# A nanobody against a tetracycline repressor-like domain

A tyrosine on one of the target's helices lay in the middle of the modelled site, touched by both CDR1 and CDR2 of the starting nanobody. The target was the Tetracyclin repressor-like C-terminal domain-containing protein from Enterobacteriaceae. Every structure and binding outcome described here was computed rather than measured.

Target sequence: MKSRPWEAALENYLSAVAQCFTDKSTPSGCFIICTSSVLAASSEDIAATIKARHAVQEQTLVRFLEIRQQKGEIPAERNIRCLAKYLCCIIQGMSVSARENASYEELMQIVKTTVMLMPQLKKI

Starting nanobody: EVQLVESGGGVVQPGGSLRLSCVASRIKVFLHDMAWYRQTPGNQRDWLATIDAFGDKNYADSVKGRFTVSRDNAKNTVYLQMNSLRPEDTALYYCRDENLGYWGQGTLVTVSS

Predicted starting complex, target first:
């Protein structure tokens, strides 16, 4: 199935995330991406920072999905916040996999699977 | 901490063109919503253009058709291509990370005959 323009945009975003997780030269701006759980944080200040960065990522996905819903590409009744949370979970799982030595290529299989399933996910 | 460094400002004649650059550190511009603003003395900063994390672009009516925002992931840089410049485009131009609220220091553009 040929991807639609918004699915390509999502794939590019998730690919950049996968690259960030597997590139050791990535600066502290990807700190939240490399951490799978706020509860594992060593201090309250670090936990608050991780929560804030996760919220920024979720809001980015919400806005992306809202724009597509407004354009009619996602049904108006679909809960795009739920879909955004689903995508955030995929991203956090990719972080865990990368910490367990998953390669960029392995993370890209997750990305491609996620994008391939988007036609079904946007209908829920 | 996030650092945004603008460059490419200068003096140009009306009708001319300039390309501004914003090099980011400690974030990946491809993962953030990035924007350009400008400010004249005594006024608030005016929003001009945004390129979001997914590549969608939006422009203020005052610059639509003349300015183009873009980015280069490999150089971690956001650009503002400014064409058909007018004297009223004279301002200090700022890059901003819209997700984190961080500003660059600005680059001056002067359009004068």
């Amino acid at each position: 199935m040929k991807s639609r323009p918004w699915e390509a945009a999502l794939e590019n975003y998730l690919s950049a995330v996968a690259q960030c997780f597997t590139d050791k030269s990535t600066p502290s701006g990807c700190f939240i991406i490399c951490t799978s759980s706020v509860l594992a944080a060593s201090s309250e200040d670090i936990a608050a920072t991780i929560k804030a960065r996760h919220a920024v990522q979720e809001q980015t996905l919400v806005r992306f999905l809202e724009i597509r819903q407004q354009k009619g590409e996602i049904p108006a009744e679909r809960n795009i916040r739920c879909l955004a949370k689903y995508l955030c979970c995929i991203i956090q799982g990719m972080s865990v996999s990368a910490r367990e030595n998953a390669s960029y290529e392995e993370l890209m299989q997750i990305v491609k699977t996620t994008v391939m399933l988007m036609p079904q996910l946007k209908k829920i | 901490e996030v650092q945004l460094v603008e460059s490419g400002g200068g003096v140009v004649q009306p009708g001319g063109s300039l390309r501004l650059s914003c090099v980011a550190s400690r974030i990946k511009v491809f993962l953030h919503d990035m924007a350009w603003y400008r400010q004249t003395p005594g006024n608030q900063r005016d929003w001009l253009a945004t390129i979001d994390a997914f590549g969608d672009k939006n422009y203020a009516d005052s610059v639509k058709g003349r300015f183009t925002v873009s980015r280069d992931n490999a150089k971690n840089t956001v650009y503002l291509q400014m064409n058909s410049l007018r004297p009223e485009d004279t301002a200090l131009y700022y890059c901003r990370d819209e997700n984190l609220g961080y500003w660059g220091q600005g680059t001056l553009v002067t359009v004068s005959s």

Residues are numbered sequentially along each chain, not by an antibody scheme. Each step made substitutions in the running best, initially the starting nanobody, and only predicted improvements were carried forward.

## CDR3 and the middle of CDR1

Following L100→I in CDR3, the target was predicted to be bound about as well as by the running best. The leucine had rested against target R53, whereas its branched isomer found no consistent partner, which suggested that this contact contributed little.

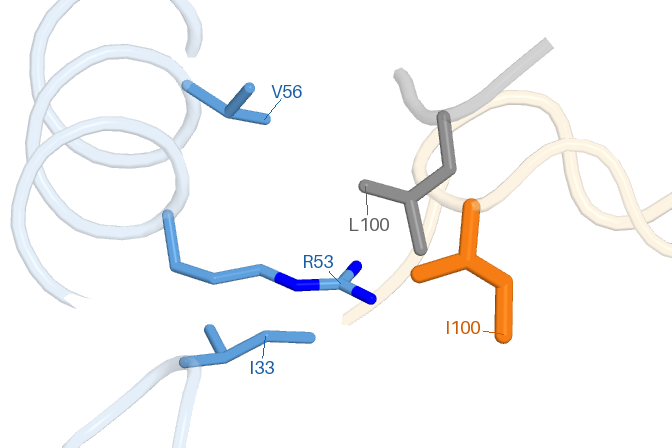
L100→I near target I33, R53 and V56, with the old side chain gray, the new one orange and target residues blue. The close-ups each come from a single predicted structure, whose polar contacts are dashed; the text goes by what most predictions agree on, which may be fewer bonds.

For the L31→W variant in CDR1, binding was expected to be weaker than the running best's. The leucine had nestled among target Y13, A16 and V17, but with tryptophan the nanobody could not be placed reliably. The rigid indole may have been too bulky there.

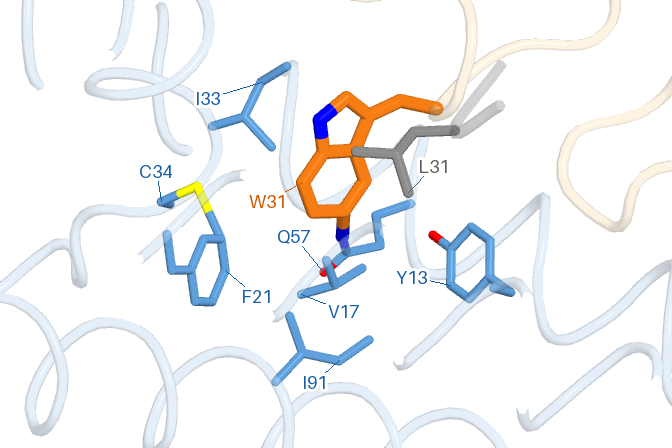
L31→W among target Y13, V17, F21, I33, C34, Q57 and I91.

Relative to the running best, F30→L with L100→V made the modelled interaction neither stronger nor weaker. Binder position 30 kept target A16 but lost N12, while the short valine only grazed target R53. Neither larger side chain seemed essential.

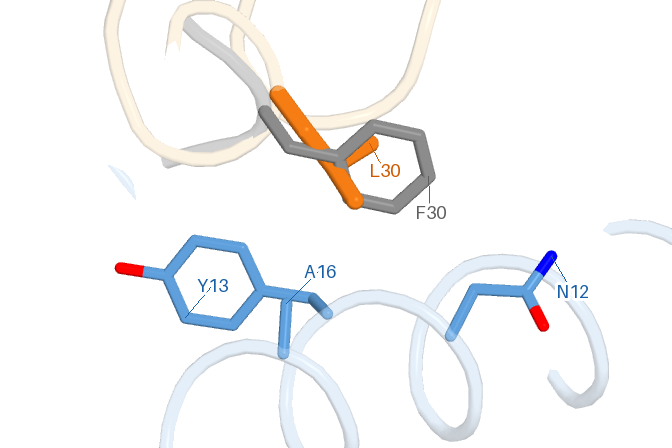
F30→L beside target N12, Y13 and A16.

Following L31→R, predicted binding matched that of the running best. Arginine traded nonpolar contact with target Y13, A16 and V17 for a hydrogen bond to target Q57. Binder R26 also gained a backbone hydrogen bond to target R53, and binder F30 and H32 reached target V17 and V56, respectively. These gains may have offset the lost packing, but L31 stayed.

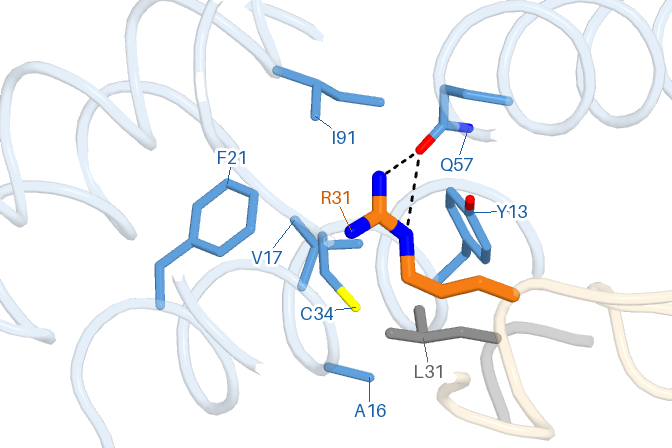
L31→R among target Y13, A16, V17, F21, C34, Q57 and I91.

## The tip of CDR2

For the F54→Q variant, binding was expected to be far weaker than the running best's. The phenylalanine had occupied a largely hydrophobic patch formed by the target's helical residues A9, Y13, T60, L61 and F64. With glutamine, no dependable binding arrangement emerged, probably because a polar amide was a poor match for that surface.

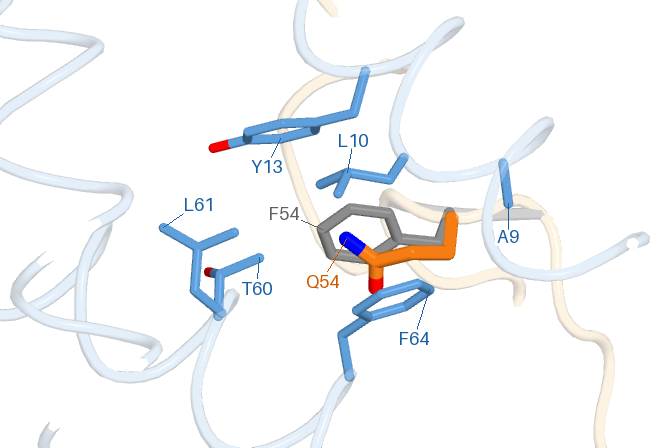
F54→Q, laid onto the earlier design's pose, with target A9, L10, Y13, T60, L61 and F64.

## CDR3 along the target's R53 helix

Relative to the running best, N99→H with L100→F left the predicted interaction about the same. Histidine kept the asparagine's contact with target V56 and added a hydrogen bond to target T60, while phenylalanine only brushed target R53. The effects could have been small or could have cancelled.

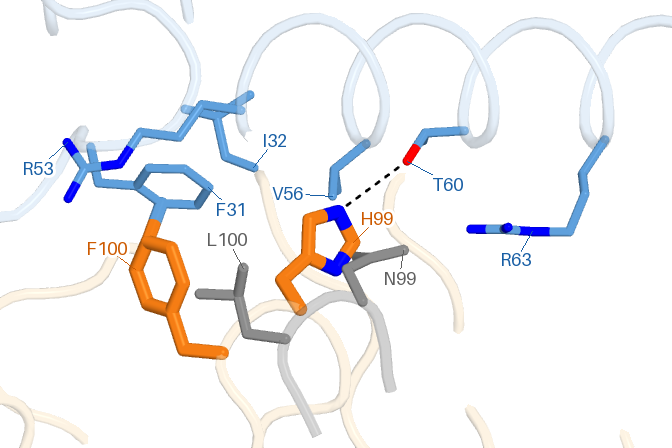
N99→H and L100→F near target F31, I32, R53, V56, T60 and R63.

Following N99→Y, the target was predicted to be held as well as by the running best. Tyrosine still leaned on target V56 and also hydrogen-bonded to the backbone of target R53. Such a bond may have done little more than replace one with water.

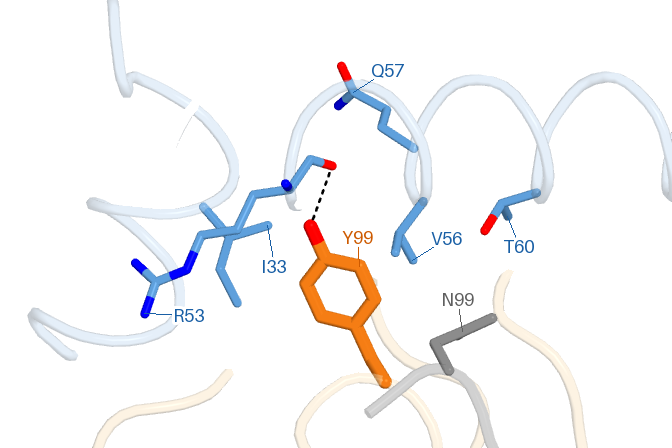
N99→Y beside target I33, R53, V56, Q57 and T60.

## CDR1 and the facing target loop

For the K28→F variant, binding was expected to be on par with the running best's. Lysine had scarcely reached target T26, whereas the ring lay against target C20, T26 and C30. Binder R26 gained a backbone hydrogen bond to target R53, but binder L31 lost target A16, so the extra packing may have come at a price.

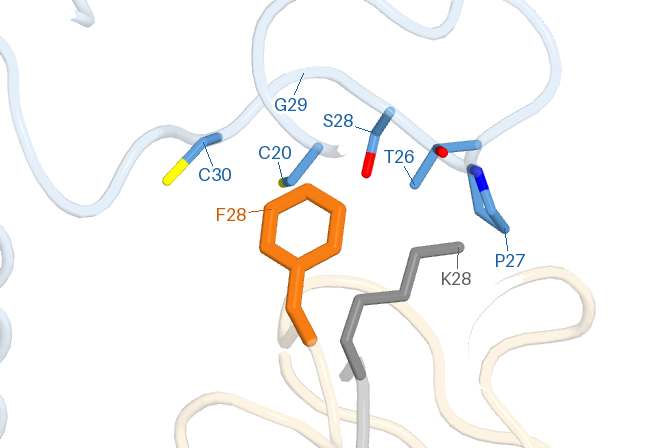
K28→F near target C20, T26, P27, S28, G29 and C30.

Relative to the running best, K28→R with F30→A made the predicted interaction stronger, and both were carried forward. Arginine, with its longer reach, formed a salt bridge with target D23 and rested on target C30. Alanine gave up the ring's packing against target N12 and A16, merely skimming Y13 and A16. The salt bridge was a plausible cause, but neither substitution was tested alone.

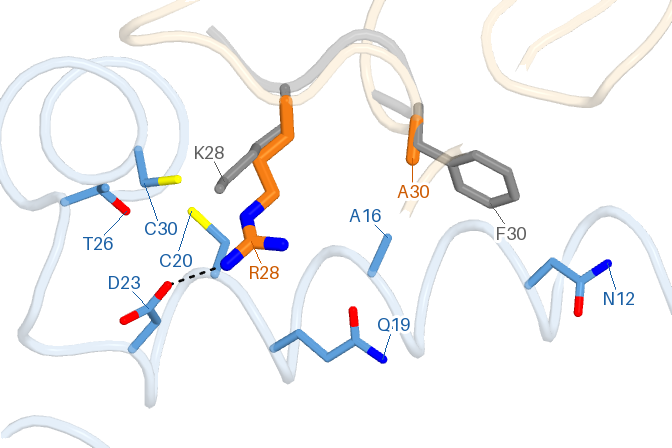
K28→R and F30→A with target N12, A16, Q19, C20, D23, T26 and C30.

## Target Y13 and the edges of the site

Following A53→P in CDR2, the target was predicted to be bound better than by the running best, and proline was kept. Alanine had touched only target Y13, while proline spanned Y13 and T60. Binder D56 also gained target I67, and binder L100 let go of target R53. The ring may have filled space while stiffening the loop.

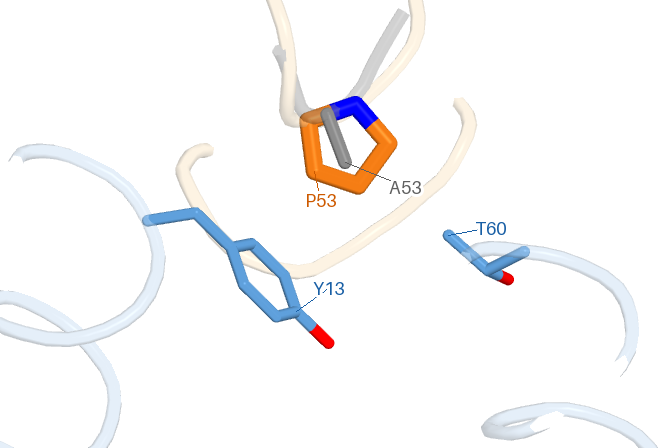
A53→P beside target Y13 and T60.

For the variant pairing R26→L with P53→V, binding was expected to be far weaker than the running best's. Binder position 26 exchanged a glancing contact with target F31 for a hydrogen bond between its backbone and that of target G29. Valine kept target Y13 but lost T60, and binder D56 and N99 parted from target I67 and V56. Removing proline may have unsettled CDR2, although the two substitutions were not separated.

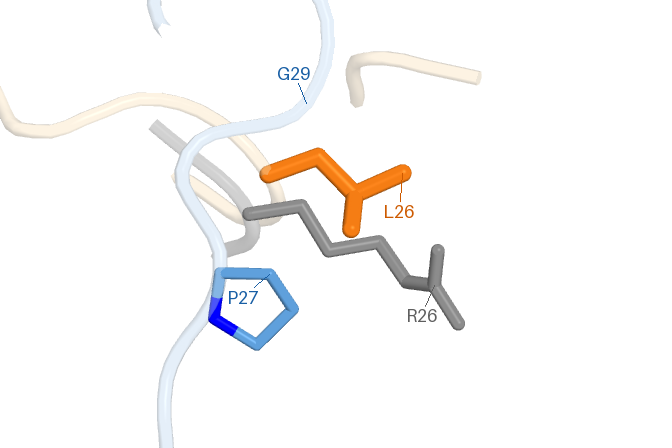
R26→L near target P27 and G29.

Relative to the running best, N99→T made the computed interaction neither stronger nor weaker. Its contact shifted from target V56 to target I32, another sign that this CDR3 position was permissive.

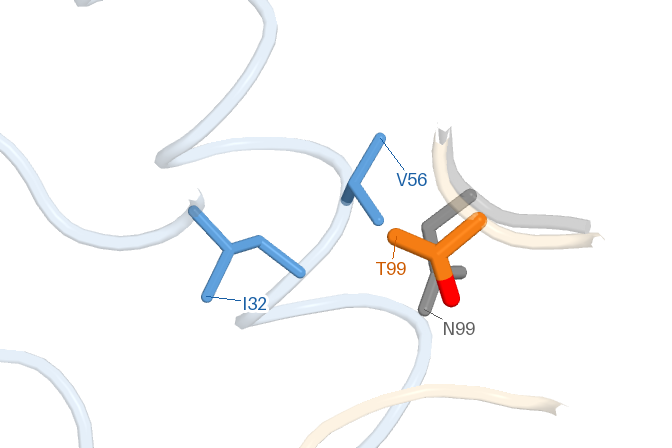
N99→T with target I32 and V56.

## The hydrophobic patch around target F64

Following F54→L, predicted binding surpassed that of the running best, and leucine was carried forward. Phenylalanine had by then been touching target A9, L10, Y13, T60, L61 and F64. Leucine retained only L10, Y13 and F64, and binder N99 lost target V56. The contacts did not explain the gain, though a compact hydrophobic group may have fitted with less strain.

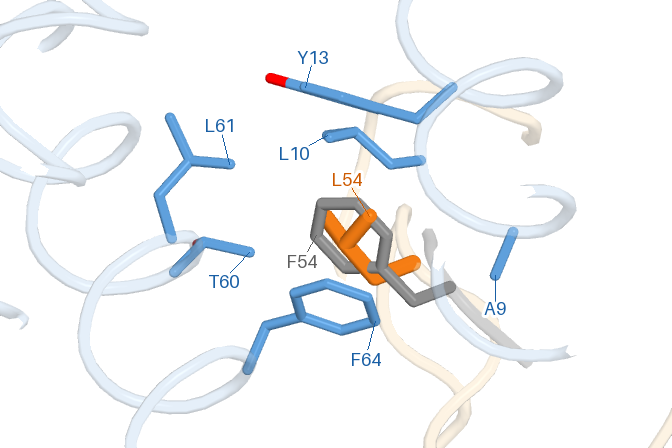
F54→L among target A9, L10, Y13, T60, L61 and F64.

For the L54→M variant, binding was expected to be weaker than the running best's. Methionine met the same target residues, L10, Y13 and F64, and binder D33 even gained a salt bridge with target R63. The contacts again gave no explanation, but ordering a more flexible side chain may have been costly.

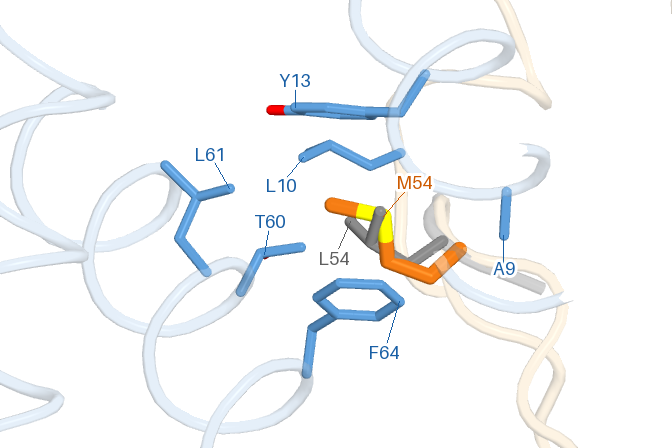
L54→M among target A9, L10, Y13, T60, L61 and F64.

## The CDR3 and CDR1 margins

Relative to the running best, L100→R left the modelled interaction about as strong. Leucine had hardly met target R53, whereas arginine lay against it and brought two positive charges close together. Added packing and repulsion may have balanced.

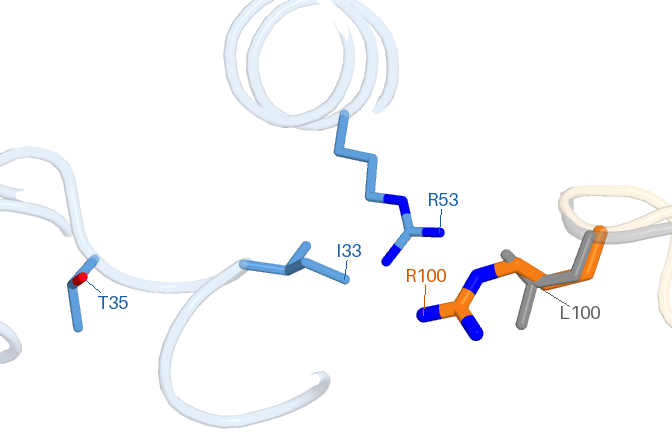
L100→R near target I33, T35 and R53.

Following R26→N, the target was predicted to be bound about as well as by the running best. Arginine had lacked a stable partner, while asparagine's backbone hydrogen-bonded to that of target G29. Binder R28 gained target P27, and binder D33 formed a salt bridge with target R63. These additions brought no evident benefit, so R26 stayed.

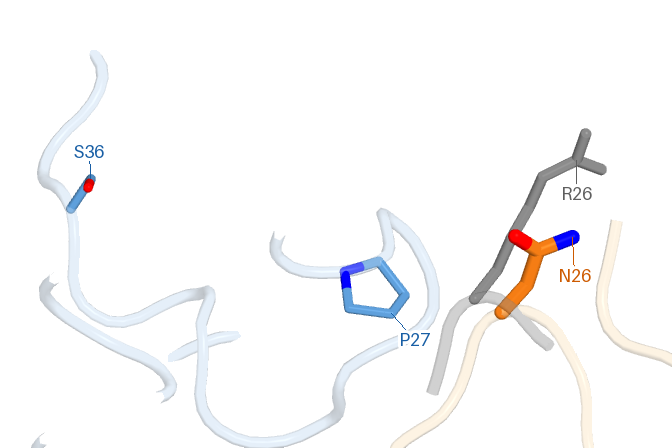
R26→N near target P27 and S36.

## The whole interface

The best design overall carried K28→R, F30→A, A53→P and F54→L. It was predicted to bind far better than the starting nanobody, with moderate confidence in the modelled interface.

Final nanobody: EVQLVESGGGVVQPGGSLRLSCVASRIRVALHDMAWYRQTPGNQRDWLATIDPLGDKNYADSVKGRFTVSRDNAKNTVYLQMNSLRPEDTALYYCRDENLGYWGQGTLVTVSS

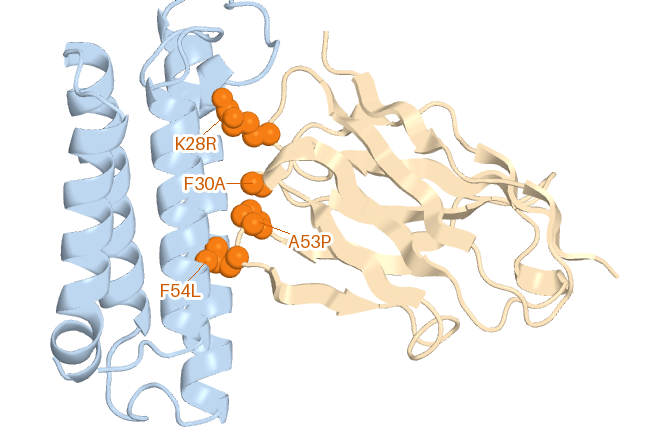
The final complex, with the target pale blue, the binder pale orange and the side chains that differ from the start as orange spheres.

The predictions favored a hydrophobic center around target Y13, supplied by CDR1 and CDR2. Binder L31 covered target Y13, A16, V17, C20 and F31, although arginine had been tolerated in its place. Proline suited binder position 53, against target Y13 and T60. At binder position 54, facing target L10, Y13 and F64, leucine was preferred to phenylalanine or methionine.

Complementary charges surrounded this center. Binder R28, favored together with a small residue at 30, paired with target D23. Binder D52 and D56, which were never varied, paired with target R63 and R68. Binder positions 99 and 100 accepted varied side chains without predicted gain.

The predictions argued against tryptophan at binder position 31, a polar amide or flexible methionine at 54, and leucine at 26 combined with valine at 53. Overall, they favored compact nonpolar side chains against the target's helices, flanked by salt bridges.